# Reshaping a minibinder against a decarboxylase, swap by swap

Target, 2-amino-3-carboxymuconate-6-semialdehyde decarboxylase: MGRSSEWSKRTAGIQKSVLEKWTKQAKPQDTLDLCQLLNNNLAATVANHPRRFVGLGTLPMQAPELAVKEMERCVKELGFPGVQIGSHINEWDLNARELFPFYAVAEKLNCSLFVHPWDMQMDGRMAKYWLPWLVGMPAETTTAICSMIMGGVFEKFPKLKVSVCPGQSNQPKEIPWFLLHRLLGS

Starting minibinder, 69 residues: EDFDFDDNTYPLETKIFRQNGKLTSITEFMGYDDDDDDDFDDFEVKYIVVFIIDNGELTTDIYDADEFR

Backbone model:
């Protein structure tokens, strides 16, 4: 009944969706400032409800050097097991060489990367029948993973942990991890 | 699911600006009505989310689209 997960799901989903636009439009340092506030708030929520929430950090991925530092903070200081990243970062698919230093640090930290579909095409042939959700979300996820496979990311970083999130259960531990578990075959 | 904002909506337009030491983000969330899913013209702003970062604190406000107009 009066579960804090309701507040956390609503707020966290909205905050991450807004971060998508900041990645496109904000200065990298401003995006980092937002990410740090979001991650601190999440860490406080996890500390208050450790059996109900898993901390997945949010990062300013348009600036990989800043993203690396925040990821280190999330893992080492906030105790998060992983971070979420979008299915692409502006014009970069996930095979982009600019991301390789980030992957190297994620591998070193044993930090799980959860790939979330975002920035789906909404116009043209997609502007009907819920197609951006029905087709666009899987297409973003597929493009991201195929780019990593065919771009040699897993060959270069063989210990890198990558999971795919369908984008419907972003934060509450009891609901998101059940859904993720079922979709990934546990 | 207890959370509805992401199911049928997504952020489309955002404005980010700094004013009087506050960093503000206004993001429009778009969605379809269930009754009328055949027409692009029915894809409309459902709500608006305002972030304000001030003195190291984040405030999140959510408005129904009608309130913002």

The site has two main parts. On the target's helices, I14, V18, W22, L34, L37 and L38 form a hydrophobic face bordered by Q15, K21, Q25 and D30. A second target patch includes M122, W130 and W133. The binder covers the site with four strands and adjoining loops.

All structures and effects here come from a structural model and are plausible but untested predictions. Each mutant is compared with the template, the best design so far. Swaps are always in the binder, and target residues are identified as such.

## 1. E1→Y

E1, at the binder's N-terminus, has no stable contact with the target. The swap is predicted to be neutral, so the starting design remains the template. Tyrosine finds no lasting partner either, which probably explains why neither the added ring nor the lost charge matters.

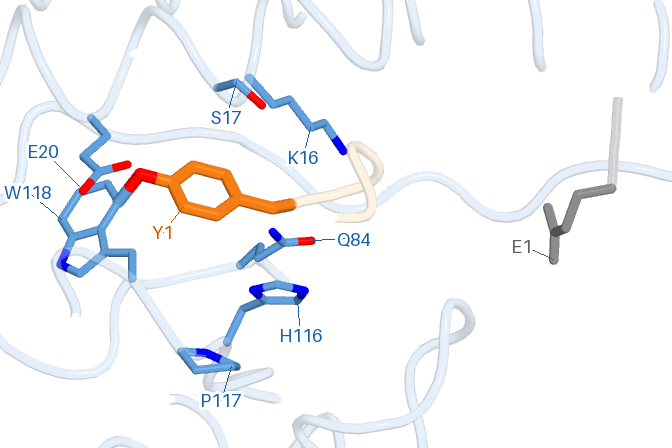
E1→Y near target K16, S17 and E20, with the old binder overlaid on the new pose, the old side chain gray, the new one orange and target residues blue. The close-ups each come from a single predicted structure, whose polar contacts are dashed; some don't hold up in repeat predictions, and the text doesn't count them.

## 2. F5→L/L23→W

Loop residue F5 rests against target R10 and I14, while L23, on strand 2, meets target W22 and D30. Predicted affinity falls, and both swaps are dropped. The model cannot place this mutant reliably. Tryptophan may be too bulky beside target W22, although its effect cannot be separated here from the loss of the F5 ring.

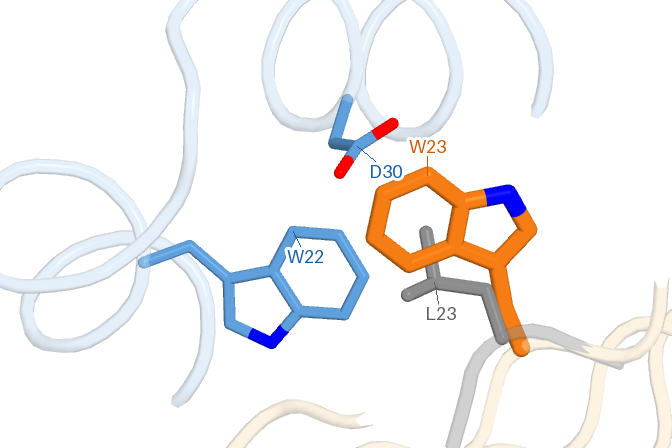
L23→W beside target W22 and D30, with the mutant overlaid on the template's pose.

## 3. D6→N/I53→W

D6, in a loop, only grazes target G13. I53, on strand 3, sits among target W22, L34 and L37. This mutant is expected to be a weaker binder and is set aside. Its position on the target is uncertain. A large indole could crowd a spot that suits isoleucine, but removing the charge at position 6 may also contribute.

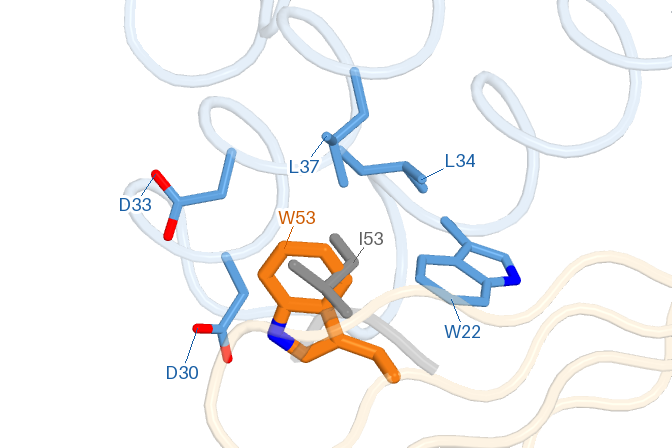
I53→W among target W22, L34 and L37.

## 4. P11→M

P11, on strand 1, lies against target S17 and K21, and its backbone hydrogen-bonds to that lysine. Computed binding goes down, so proline stays. No dependable bound arrangement emerges. Proline restricts the backbone, and a flexible methionine may fail to hold the strand in the shape that meets the helix.

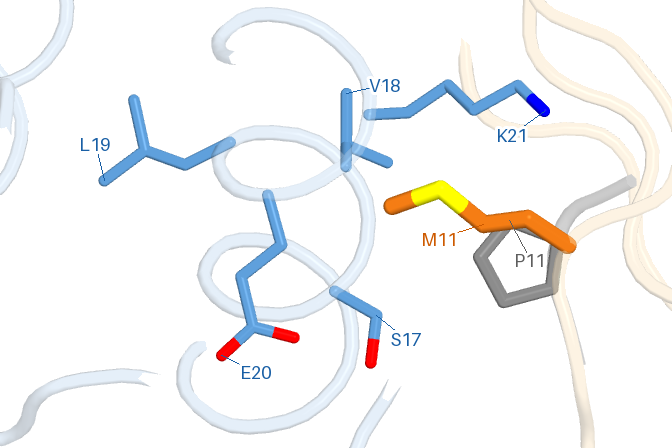
P11→M next to target S17, E20 and K21.

## 5. N8→M/Y10→F

Loop residue N8 touches target W130, and Y10, on strand 1, contacts target M122 and W133. Predicted affinity rises sharply, and this mutant becomes the template.

The binder shifts on the target, with M8 now against target W133 and F10 keeping the partners tyrosine had. Both swaps remove polar groups, an amide and a hydroxyl, which may make this nonpolar patch less costly to bury. Since they arrive together, neither can take the credit alone.

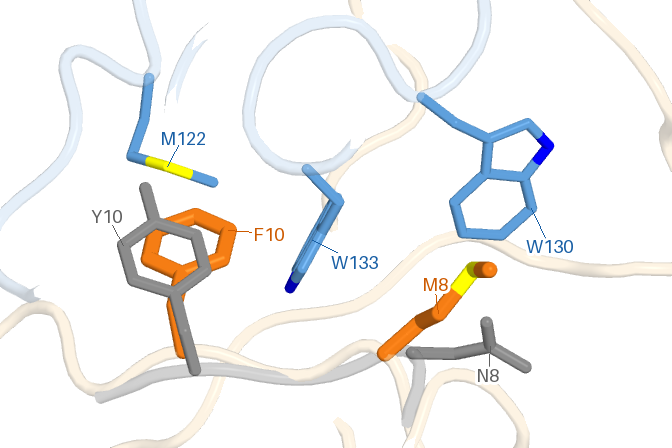
N8→M/Y10→F with target M122, W130 and W133.

## 6. F3→A/L23→H

In the new template, loop residue F3 has no persistent target contact, while L23 still meets target W22 and D30. The mutant comes out far behind in the prediction and is discarded. It has no reliable placement. Histidine, like tryptophan earlier, puts a rigid ring with a polar nitrogen where leucine was, and may fit target W22 poorly. Both were paired with another swap, so this remains an inference.

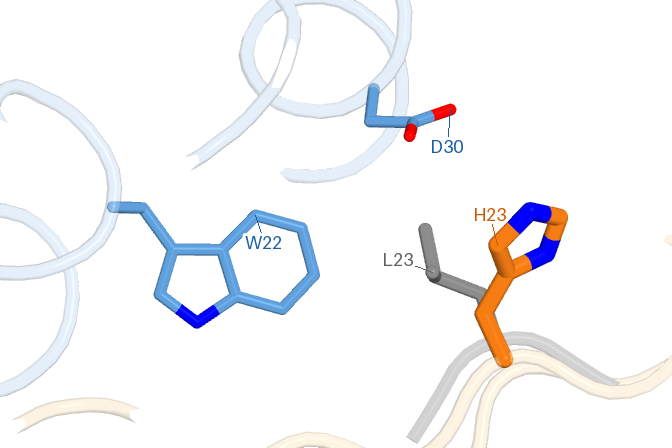
L23→H beside target W22 and D30, with the mutant overlaid on the template's pose.

## 7. F51→M

F51, on strand 3, presses against target Q15, V18, W22 and L34. Computed binding goes up, and M51 joins the template. The binder shifts again, and methionine retains target Q15, V18 and L34 while letting go of W22. A flexible hydrophobic chain may settle against these helices more comfortably than a rigid ring, even though it touches less.

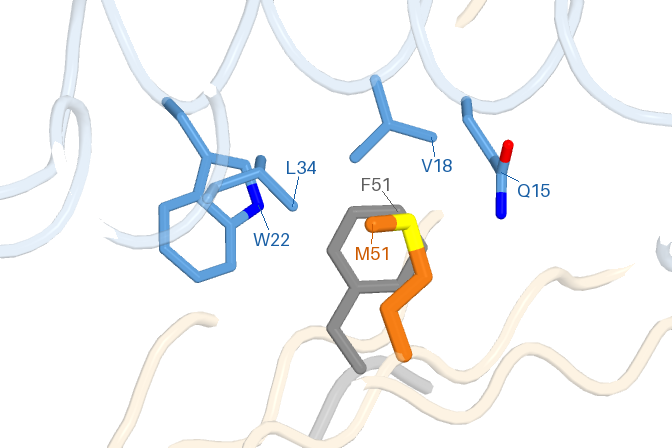
F51→M among target Q15, V18, W22 and L34.

## 8. L12→G/T24→I

L12, on strand 1, makes a backbone hydrogen bond to target K21. T24, on strand 2, has no regular target partner. The mutant is expected to be a much stronger binder, and both swaps are carried forward.

G12 only brushes target K21, and I24 still makes no stable contact. The gains appear elsewhere: binder Y32 hydrogen-bonds to the backbone of target W130, binder F40 forms a backbone-to-backbone hydrogen bond with target Y129, and binder D41 leans on target K128. Glycine may relax strand 1, or isoleucine, which favors strands, may steady strand 2. Either could help the binder meet this target loop.

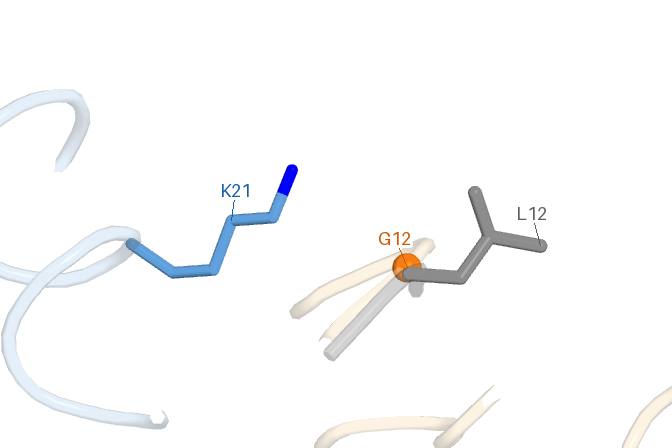
L12→G near target K21.

## 9. Y32→H/L58→V

Y32, on strand 2, contacts target K128, W130 and W133 and makes the hydrogen bond just described. L58, on strand 4, nestles against target L34, L37 and L38. The pair is predicted to be deleterious, and the template stands.

H32 keeps only target W130, without the hydrogen bond, and V58 reaches only target L37. Binder F40 picks up target K128, but binder D41 loses it, and binder F43 parts from target M122. Both smaller side chains seem to lack the reach of the originals, and either could account for the decline.

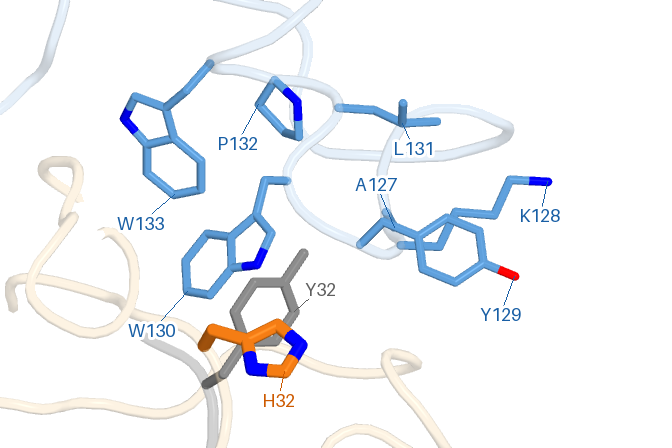
Y32→H beside target K128, W130 and W133.

## 10. R18→F/L58→R

R18, on strand 1, forms a salt bridge with target D30, and L58 occupies the target's leucine cluster. Predicted affinity falls steeply, so neither swap is kept. The model finds no convincing complex. There are two plausible causes: phenylalanine cannot make the salt bridge, and arginine brings a charge to a greasy surface.

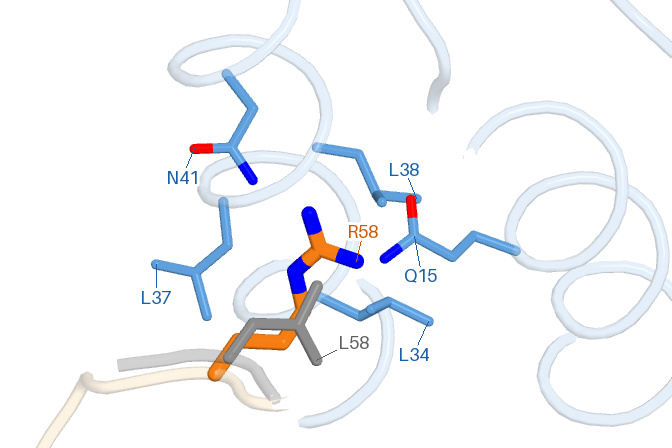
L58→R near target L34, L37 and L38, with the mutant overlaid on the template's pose.

## 11. F5→L

This swap now appears alone, in a template where F5 lies against target W130, R182 and L183. Computed binding hardly changes, and F5 is retained. Leucine touches only target W130, and binder I62 loses target W7, so the missing contacts appear to contribute little. This casts suspicion on L23→W in mutant 2, although F5 had different neighbors then.

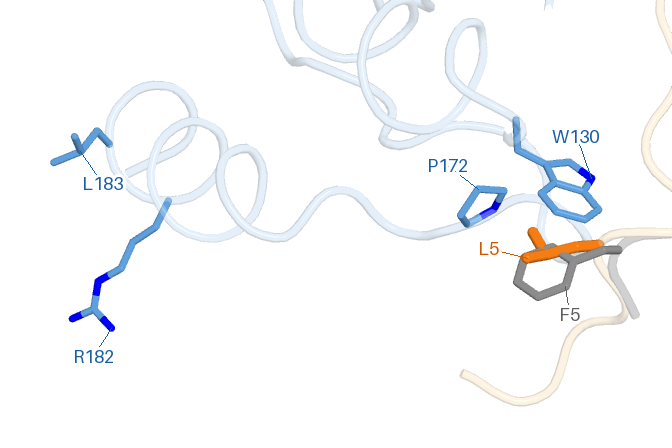
F5→L with target W130, R182 and L183.

## 12. M8→Y/R18→D

M8 now spans target W130 and W133, while R18 pairs with target D30. Computed binding goes down a long way, and the mutant is dropped. Its placement is too uncertain to read contacts from. Aspartate would replace attraction to target D30 with repulsion, consistent with the earlier decline when R18 was replaced. The bulkier tyrosine could also be responsible.

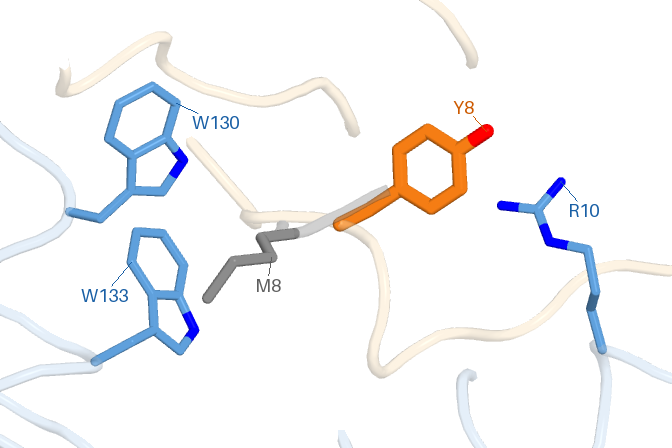
M8→Y near target R10, W130 and W133, with the mutant overlaid on the template's pose.

## 13. E1→S

The terminal E1 still has no lasting contact with the target. This mutant comes out level in the prediction, leaving the template unchanged. Serine is just as unengaged. Together with the tyrosine result, this suggests that size and charge matter little here.

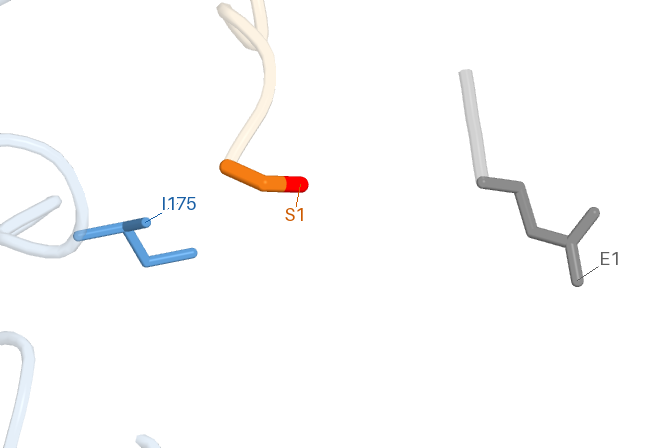
E1→S with target I175, the old binder overlaid on the new pose.

## 14. E57→K

E57, on strand 4, just skims target L37. Reversing its charge is predicted to be neutral, and glutamate stays. Lysine makes the same glancing contact. Side chains alternate faces along a strand, so with L58 pointing into the interface, position 57 probably points mostly away.

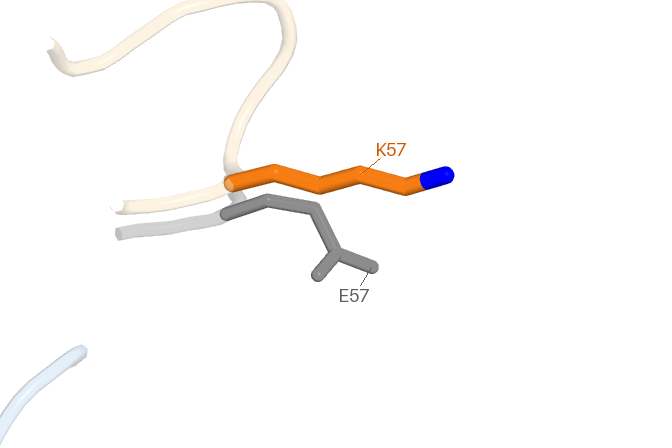
E57→K, with no target residue close enough to draw.

## 15. M8→D

M8 lies against the indole rings of target W130 and W133. Predicted affinity holds about steady, and the template keeps methionine. Aspartate touches only target W130, and binder I62 loses target W7. That a short, charged residue is tolerated suggests position 8 need not be hydrophobic. It also hints that Y10→F mattered more in mutant 5, though that swap was not tried alone.

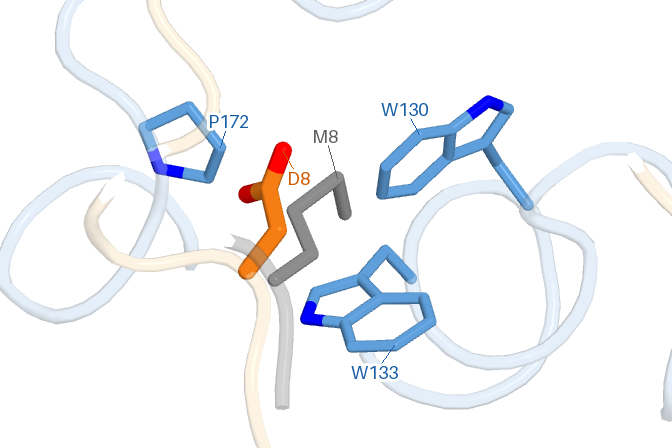
M8→D beside target W130, W133 and P172.

## 16. D33→N

Binder D33 sits in an acidic loop and has no consistent target contact. The mutant is expected to bind about as well as the template and is not adopted. Asparagine also stays clear of the target, so removing this single charge probably alters little at the interface.

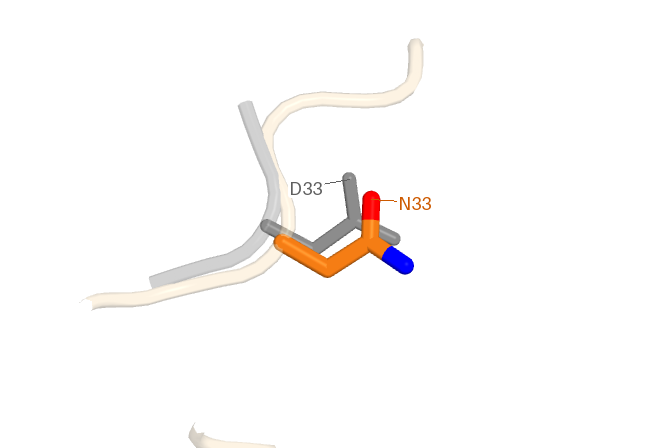
Binder D33→N, with no target residue near enough to show.

## 17. E13→D

E13 is on strand 1 but does not steadily engage the target. Computed binding is essentially unchanged, and so the template stays. Aspartate gains no partner of its own. Nearby, binder P11 recovers its backbone hydrogen bond to target K21, a reminder that an extra modelled bond need not improve the prediction.

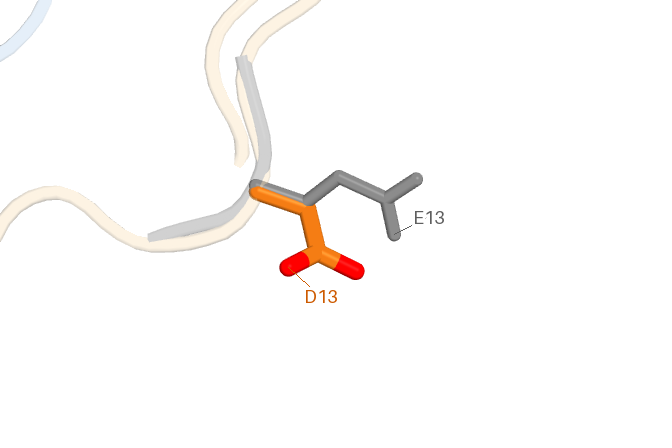
E13→D, with no target residue within drawing range.

## The resulting design

The best design is mutant 8, which carries N8→M/Y10→F/L12→G/T24→I/F51→M. Its interface is modelled with confidence, and its predicted affinity is far above that of the starting binder.

Final sequence: EDFDFDDMTFPGETKIFRQNGKLISITEFMGYDDDDDDDFDDFEVKYIVVMIIDNGELTTDIYDADEFR

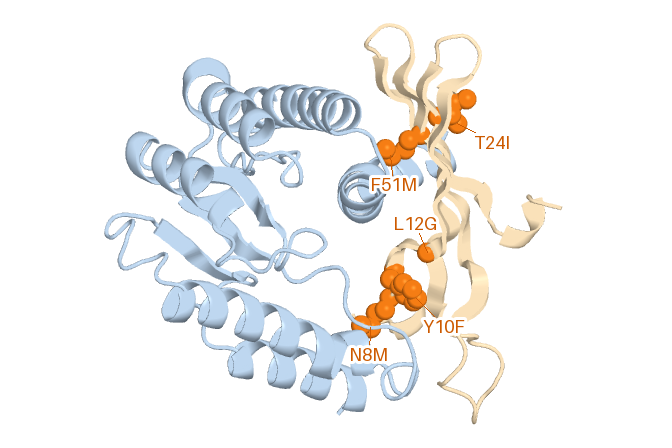
The final complex, with the target pale blue, the binder pale orange and side chains that differ from the start as orange spheres.

## What this target wants from a binder

Over the helices, the predictions favor hydrophobic side chains of moderate size: L23 and I53 around target W22, a flexible M51 against target V18 and L34, and L58 in the leucine cluster. At the border, they favor proline at 11 and, apparently, a positive R18 opposite target D30. Binder I16, F29 and V49 add packing and S25 hydrogen-bonds to target W22, though these positions were not varied.

At the target's W130 and W133 patch, the favored design offers aromatic rings: a nonpolar F10, and Y32 with a hydroxyl that can reach the target backbone. G12 and I24 are favored as a pair, probably for an indirect effect on the fit.

The predictions argue against methionine at 11. Less certainly, because the evidence comes from paired swaps, they disfavor rings at 23 or 53, a shorter or charged residue at 58, histidine at 32 and loss of the positive charge at 18. The single swaps tried at binder positions 1, 5, 8, 13, 33 and 57 leave predicted binding about where it was.